Researcher: The target is an acyl-CoA thioesterase-like N-terminal HotDog domain-containing protein from Pseudomonadota.

Target sequence: MNTTSLALFIEQSPYALNYGTEILSAEEYVECVTQWREIFTGNPLLRAWHGGIVSGVLELTGTLAAIRAANNQNCGLISINTSYLRPTSGDKAMFSRANIVRSGKQIQTINAVAWQNSLEEPTAIASLTFVNAR

Starting nanobody, numbered sequentially along the chain: QVQLVESGGGLVQAGGSLRLSCAASGFTFRIERMAWYRQAPGKEREWVAAINVDDGSTRYADSVKGRFTISRDNAKNTVYLQMNSLKPEDTAVYYCNVITADDKGDRDSYWGQGTQVTVSA

Here is the predicted structure of the unmutated complex.
Amino acid sequence: MNTTSLALFIEQSPYALNYGTEILSAEEYVECVTQWREIFTGNPLLRAWHGGIVSGVLELTGTLAAIRAANNQNCGLISINTSYLRPTSGDKAMFSRANIVRSGKQIQTINAVAWQNSLEEPTAIASLTFVNAR
Amino acid sequence: QVQLVESGGGLVQAGGSLRLSCAASGFTFRIERMAWYRQAPGKEREWVAAINVDDGSTRYADSVKGRFTISRDNAKNTVYLQMNSLKPEDTAVYYCNVITADDKGDRDSYWGQGTQVTVSA
């Protein structure tokens, strides 16, 4: 398990530290938790996470998966496509997972999912493409 | 049912030490990770340290590395935070946080009520 090496990447990344995302496991796939903060509020009437924050956490989780698969911190995001399936409820933690779909020499394709209650009821999903730096 | 009870807070002079405890009870799902957070007056709650139950690995915020140590009891449902070389900026309410996992890999997050730590100059 390479959780410690990925945690060092987070510690050196200002945008990752801003979310407060914590790696739970990094065996077959990378799995994380992000705790609720009031500044994450997107819809104050529903007290839901802003969609931009949800997509940003999915990007971070996917970046960690890409770095682990390439054994290389120099991965650049080419695209992220996020679909919001349900409101991500405020005052609750958000869990995220990323798995490799394809890992080539230059390109990595990654799926990511966010949930709160059950993996069977995701709040958002994303498809990500990374380029490995030369 | 599920309870997280923090203890060990108090008033201490700068350079001193405290040991916080968090006793977890009533959990029916496997505890995967135990952590300490803190919240200073007028600031947001921030992560301090975590310990993964499965492999015992530990992680620390940069601000506490070398001064704080997180550990678990062999009985496995109590986590400690040994705080040495305390500074006034360590003044905060310290919270215990637990992540559980069930057999399907679904997770939940639980918080304690907090214990006050005050470090005087």

Modeller: All structures and outcomes here come from computed predictions of the interface, not from measurements.

Researcher: The binder's Arg59, in CDR2, forms a salt bridge with target Glu22. Does Arg59Gly make this a better binder?

Modeller: No, it is predicted to be far worse. The candidate has no reliable bound arrangement, perhaps because glycine removes both the charge and the bulk that help position CDR2.

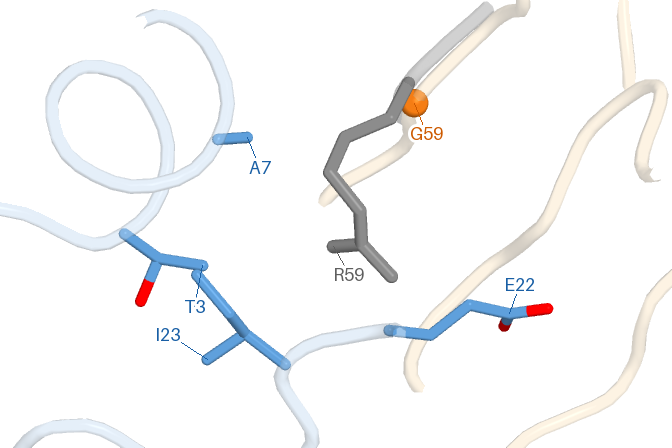
Arg59Gly, with the old side chain gray, the new residue orange, and target Thr3, Ala7, Glu22 and Ile23 blue. In every panel, a dashed line is a polar contact in that particular model; the discussion ignores those that don't recur across predictions.

Researcher: Glu32 in CDR1 only grazes target Leu24. What's the binding verdict on Glu32Leu?

Modeller: Favorable: stronger predicted binding, so this becomes the running best. Leu32 makes no consistent contact. Binder Arg107 gains packing against target Trp115, while binder Asp106 loses a hydrogen bond to the target's Leu119 backbone. Removing a charge beside hydrophobic Leu24 may be what helps.

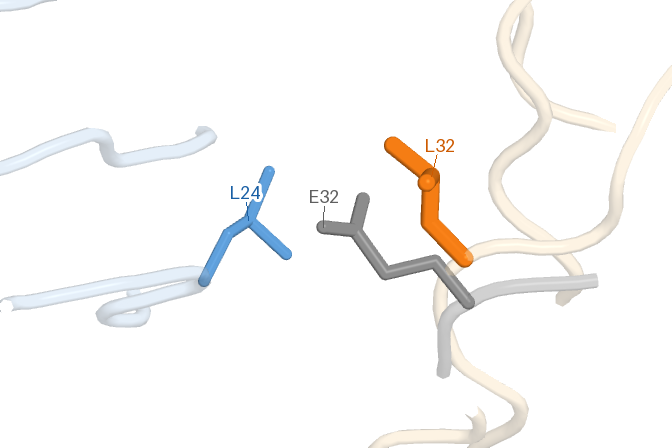
Glu32Leu beside target Leu24.

Researcher: Asp108 in CDR3 brushes target Phe95. If Asp108Asn were the only difference from the running best, would binding remain the same?

Modeller: No, it is predicted to increase, and the replacement is kept. Asn108 still only brushes Phe95, and binder Tyr37 loses a hydrogen bond to target Gln35. These contacts don't explain the gain.

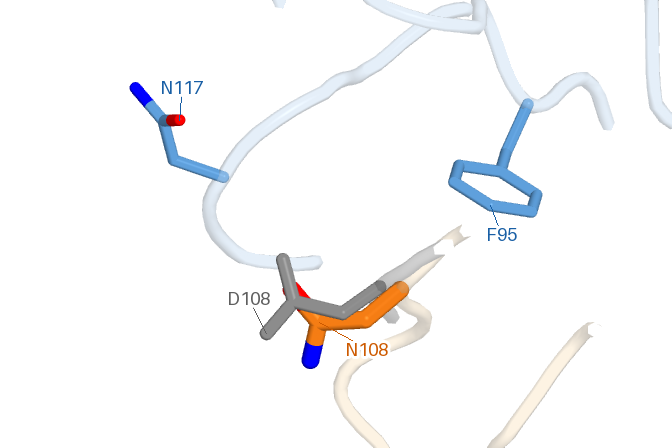
Asp108Asn with target Phe95 and Asn117.

Researcher: Asp106 in CDR3 rests against target Ser118. How does Asp106Leu look for binding?

Modeller: Poor; modelled binding deteriorates sharply, and no dependable docking emerges. A hydrophobic side chain may be ill suited to this polar stretch of target loop.

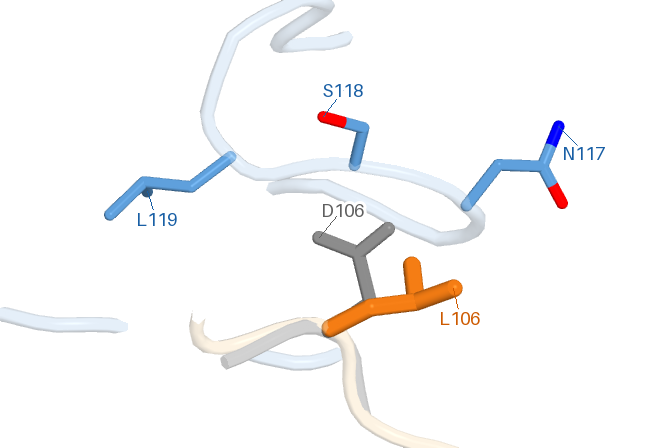
Asp106Leu with target Asn117, Ser118 and Leu119.

Researcher: At that same contact with target Ser118, can I order Asp106Val without worrying about losing binding?

Modeller: No, predicted binding drops steeply. Valine only skims target Asn117 and Ser118. New hydrogen bonds, from binder Asn52 to target Leu24 and from binder Gly105 to target Trp115 and Leu119, don't compensate. Again, losing the polar, acidic group is a plausible cause.

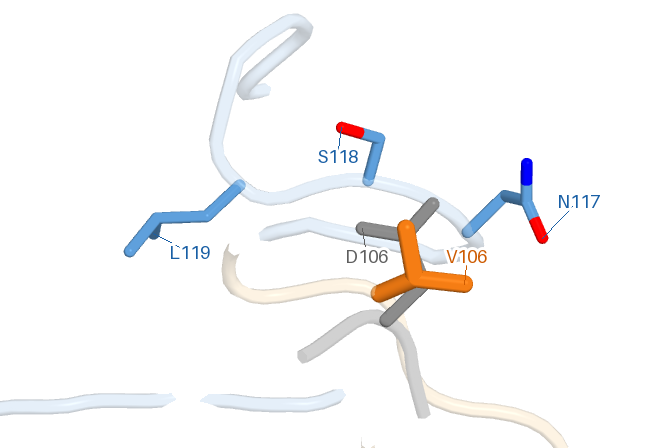
Asp106Val with target Asn117, Ser118 and Leu119.

Researcher: Arg33 in CDR1 makes a salt bridge with target Glu22 and lies against target Leu24. Does Arg33Leu make this a better binder?

Modeller: Yes, the prediction says it does, and it joins Glu32Leu/Asp108Asn in the running best. The bridge goes, but binder Leu32 and Leu33 now both nestle against Leu24. Binder Asn52 gains a hydrogen bond to that residue's backbone, and binder Asp55 one to target Thr3. The leucine cluster and new bonds probably outweigh the lost charge pair.

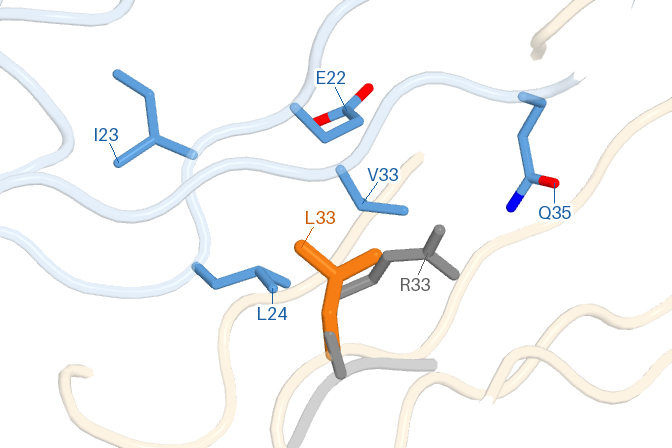
Arg33Leu with target Glu22, Ile23, Leu24, Val33 and Gln35.

Researcher: Asn97 in CDR3 hydrogen-bonds to target Gln35. What's the verdict on Asn97His?

Modeller: Unfavorable: much weaker computed binding. Histidine still bonds to Gln35, but binder Ser109 no longer does. The larger ring may disturb the close fit around that glutamine.

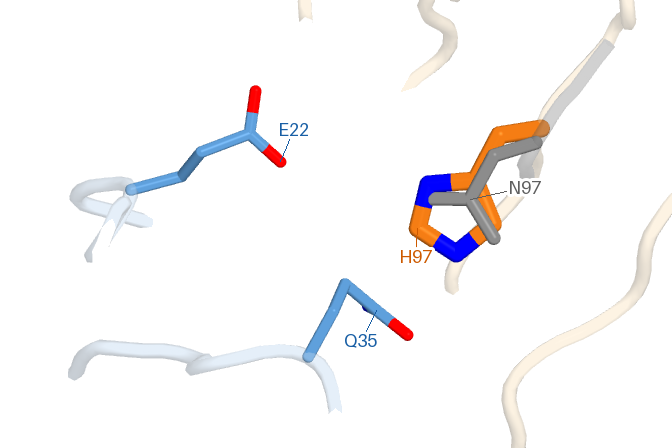
Asn97His with target Glu22 and Gln35.

Researcher: Ile99 in CDR3 sits against target Leu24, Val33 and Phe95. With Ile99Ala as the only difference, would binding remain the same?

Modeller: Yes, it is expected to stay about the same, so Ile99 remains. Alanine scarcely reaches Leu24 and Phe95, but binder Arg107 and Asn108 gain hydrogen bonds to target Asn117, which may offset the lost packing.

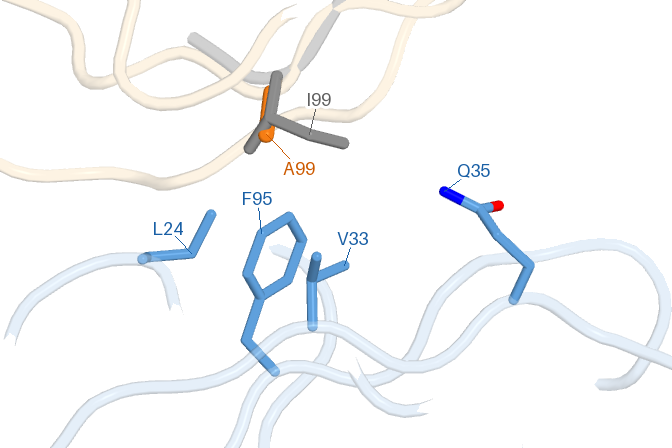
Ile99Ala with target Leu24, Val33, Gln35 and Phe95.

Researcher: Ser57 in CDR2 hydrogen-bonds to target Thr3. How does Ser57His look?

Modeller: Unremarkable, with predicted binding essentially unchanged, and it isn't kept. Histidine leans on target Thr4 instead, while binder Asp55 loses its bond to Thr3 and binder Arg59 its packing against target Ala7. The new contact may roughly balance those losses.

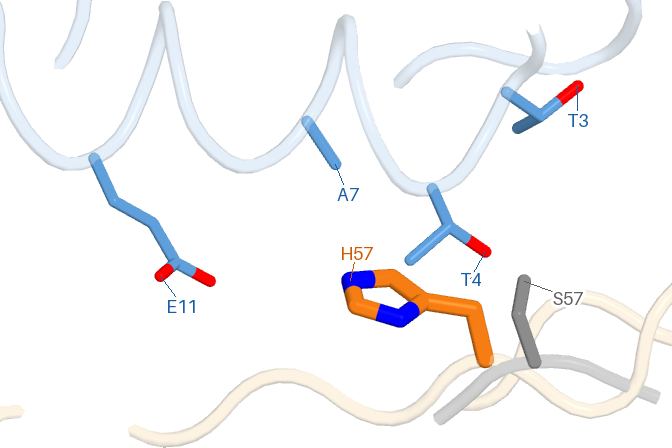
Ser57His with target Thr3, Thr4, Ala7 and Glu11.

Researcher: Back to binder Asp106, against target Ser118. Can I order Asp106Glu without losing binding?

Modeller: Yes, binding is expected to hold steady, though the running best keeps aspartate. Glutamate touches target Asn117 and Ser118 only lightly, as valine does, which suggests that charge or polarity matters more here than packing.

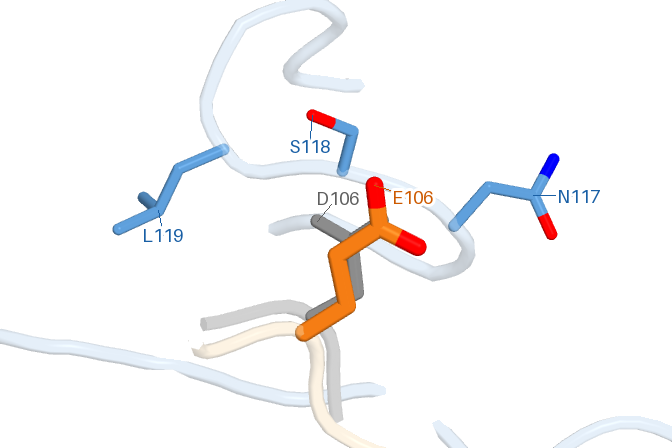
Asp106Glu with target Asn117, Ser118 and Leu119.

Researcher: Does Asn97Pro, at the binder's hydrogen bond to target Gln35, make a better binder?

Modeller: No, a far worse one in the prediction. Proline hardly contacts Gln35, and relief of the like-charge approach between binder Asp54 and target Glu27 doesn't rescue it. Proline cannot donate a hydrogen bond and may also distort the base of CDR3.

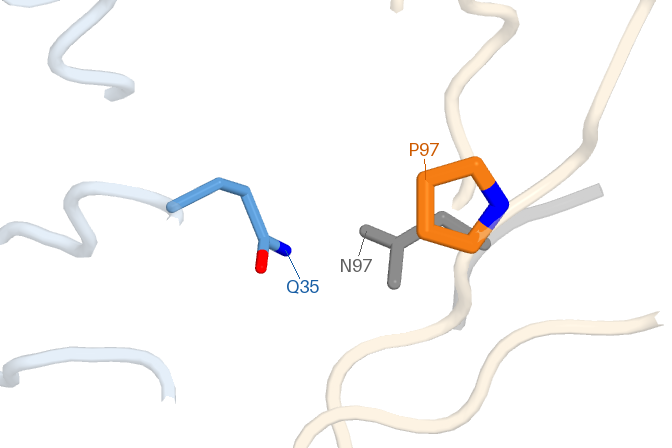
Asn97Pro beside target Gln35.

Researcher: And the verdict on Asn97Arg, replacing that same partner of target Gln35?

Modeller: Unfavorable: far weaker predicted binding, with no trustworthy placement on the target. Arginine is probably too long. All three replacements point to a need for a compact polar side chain here.

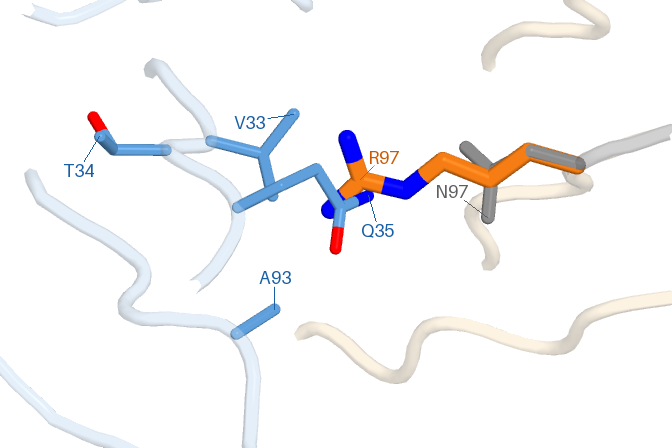
Asn97Arg laid onto the earlier design's pose, with target Val33, Thr34, Gln35 and Ala93.

Researcher: Binder Arg59 now lies against target Ala7 and forms salt bridges with target Glu11 and Glu22. If Arg59Ile were the only difference, would binding remain the same?

Modeller: No, it is predicted to decrease. Isoleucine keeps the Ala7 contact but neither bridge. At Glu22, binder Trp47 loses its packing while binder Tyr37 gains a hydrogen bond. The missing positive charge between two acids is the likely cost.

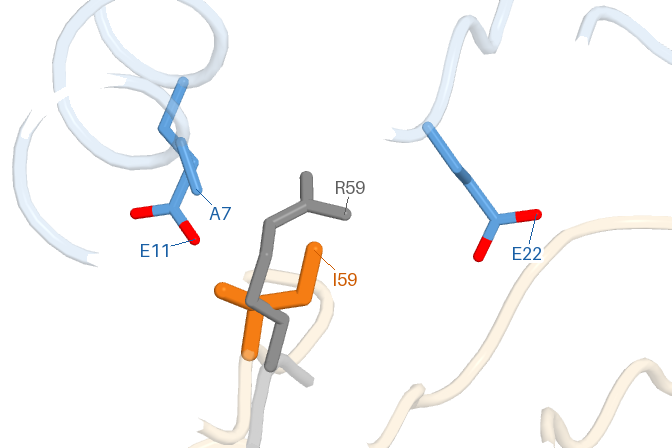
Arg59Ile with target Ala7, Glu11 and Glu22.

Researcher: Ala50 in CDR2 just reaches target Glu22. How does Ala50Tyr look for binding?

Modeller: Unremarkable; modelled binding is about the same, and alanine stays. Tyrosine presses against Glu22 and binder Tyr37 bonds to it, but binder Trp47 loses its contacts there. Binder Arg59 gives up its Glu22 bridge and gains packing against target Glu11. It looks like an even exchange of partners.

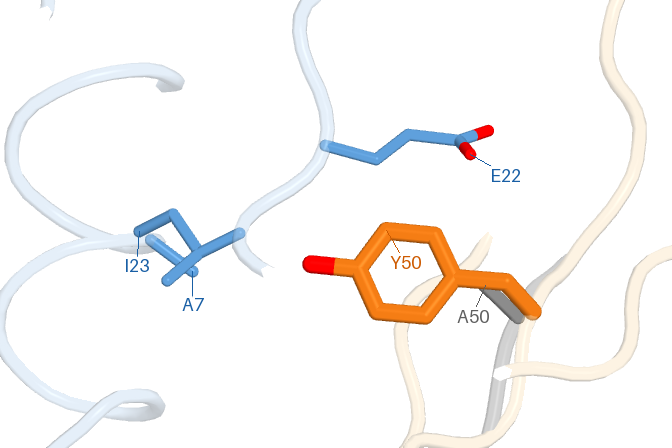
Ala50Tyr with target Ala7, Glu22 and Ile23.

Researcher: Binder Ser57 still hydrogen-bonds to target Thr3. Can I order Ser57Leu without worrying about binding?

Modeller: Yes, predicted binding holds steady, leaving the running best as it is. Leucine trades the bond for packing against target Thr3 and Thr4. As with histidine, the position seems tolerant of different chemistry.

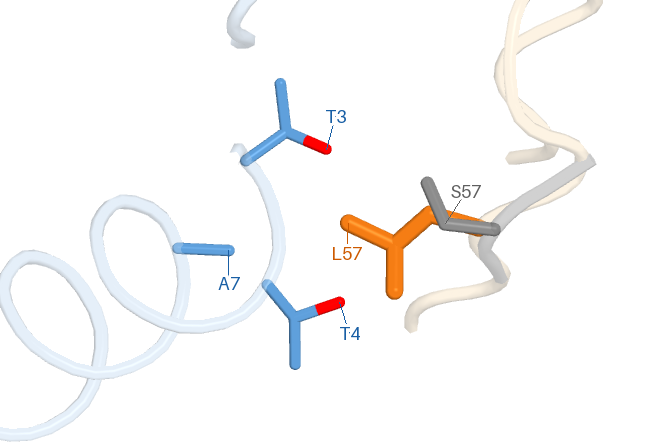
Ser57Leu with target Thr3, Thr4 and Ala7.

Researcher: Ser109 in CDR3 hydrogen-bonds to target Gln35. Does Ser109Arg make this a better binder?

Modeller: No, it is computed to be much worse, and the candidate finds no convincing binding mode. A long, charged side chain probably crowds the space around Gln35.

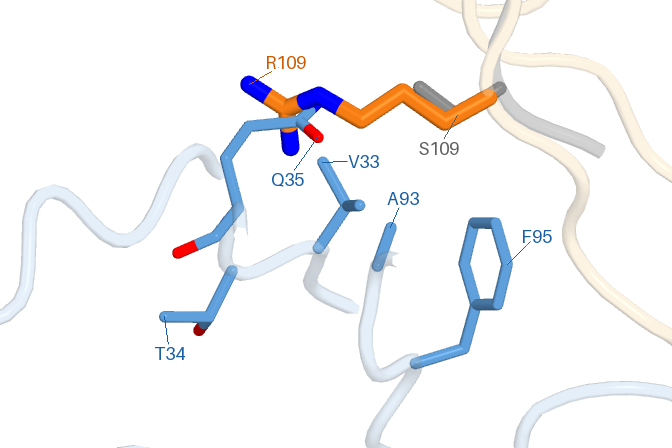
Ser109Arg laid onto the earlier design's pose, with target Val33, Thr34, Gln35, Ala93 and Phe95.

Researcher: What's the verdict on Arg59Tyr, where the binder's arginine meets target Ala7, Glu11 and Glu22?

Modeller: Unfavorable: weaker predicted binding. Tyrosine retains the Ala7 packing but loses both bridges, and new hydrogen bonds from binder Tyr37 to Glu22 and binder Ser57 to target Thr4 fall short. Bulk may explain why tyrosine and isoleucine cost less than glycine, although glycine appears in an earlier design.

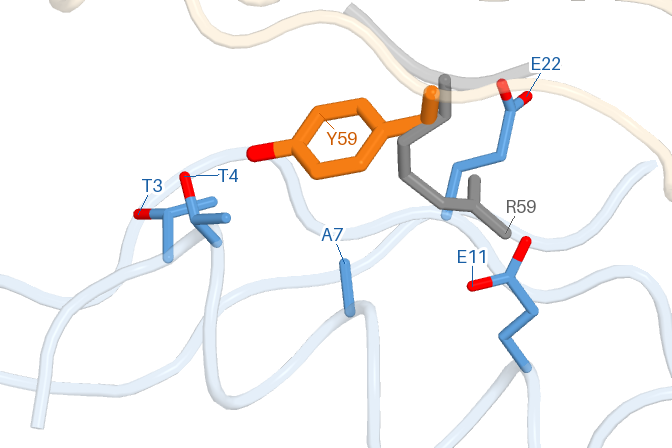
Arg59Tyr with target Thr3, Thr4, Ala7, Glu11 and Glu22.

Researcher: Which candidate is best overall?

Modeller: Glu32Leu/Arg33Leu/Asp108Asn, predicted to bind far better than the start, with a confidently modelled interface.

Final sequence: QVQLVESGGGLVQAGGSLRLSCAASGFTFRILLMAWYRQAPGKEREWVAAINVDDGSTRYADSVKGRFTISRDNAKNTVYLQMNSLKPEDTAVYYCNVITADDKGDRNSYWGQGTQVTVSA

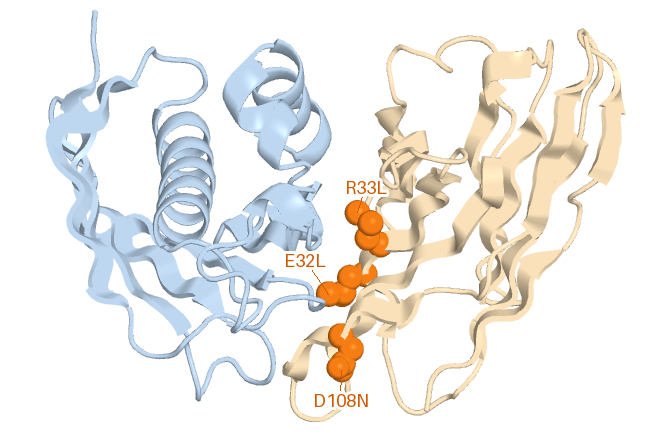
The final complex, with the target pale blue, the binder pale orange and the Glu32Leu/Arg33Leu/Asp108Asn side chains as orange spheres.

Researcher: What does this target want from a binder?

Modeller: The predictions favor leucines at binder positions 32 and 33 against target Leu24, and arginine at binder 59 between target Glu11 and Glu22. Around target Gln35 they favor small hydrogen-bonding side chains, the binder's Asn97 and Ser109. They also favor an acid at binder 106, beside target Ser118, and asparagine over aspartate at binder 108, for unclear reasons.

Binder positions 50, 57 and 99 tolerate the replacements tried, without predicted gain. The changes to avoid in the binder are neutral residues at 59, hydrophobic ones at 106, bulky ones at 97 or 109, and proline at 97.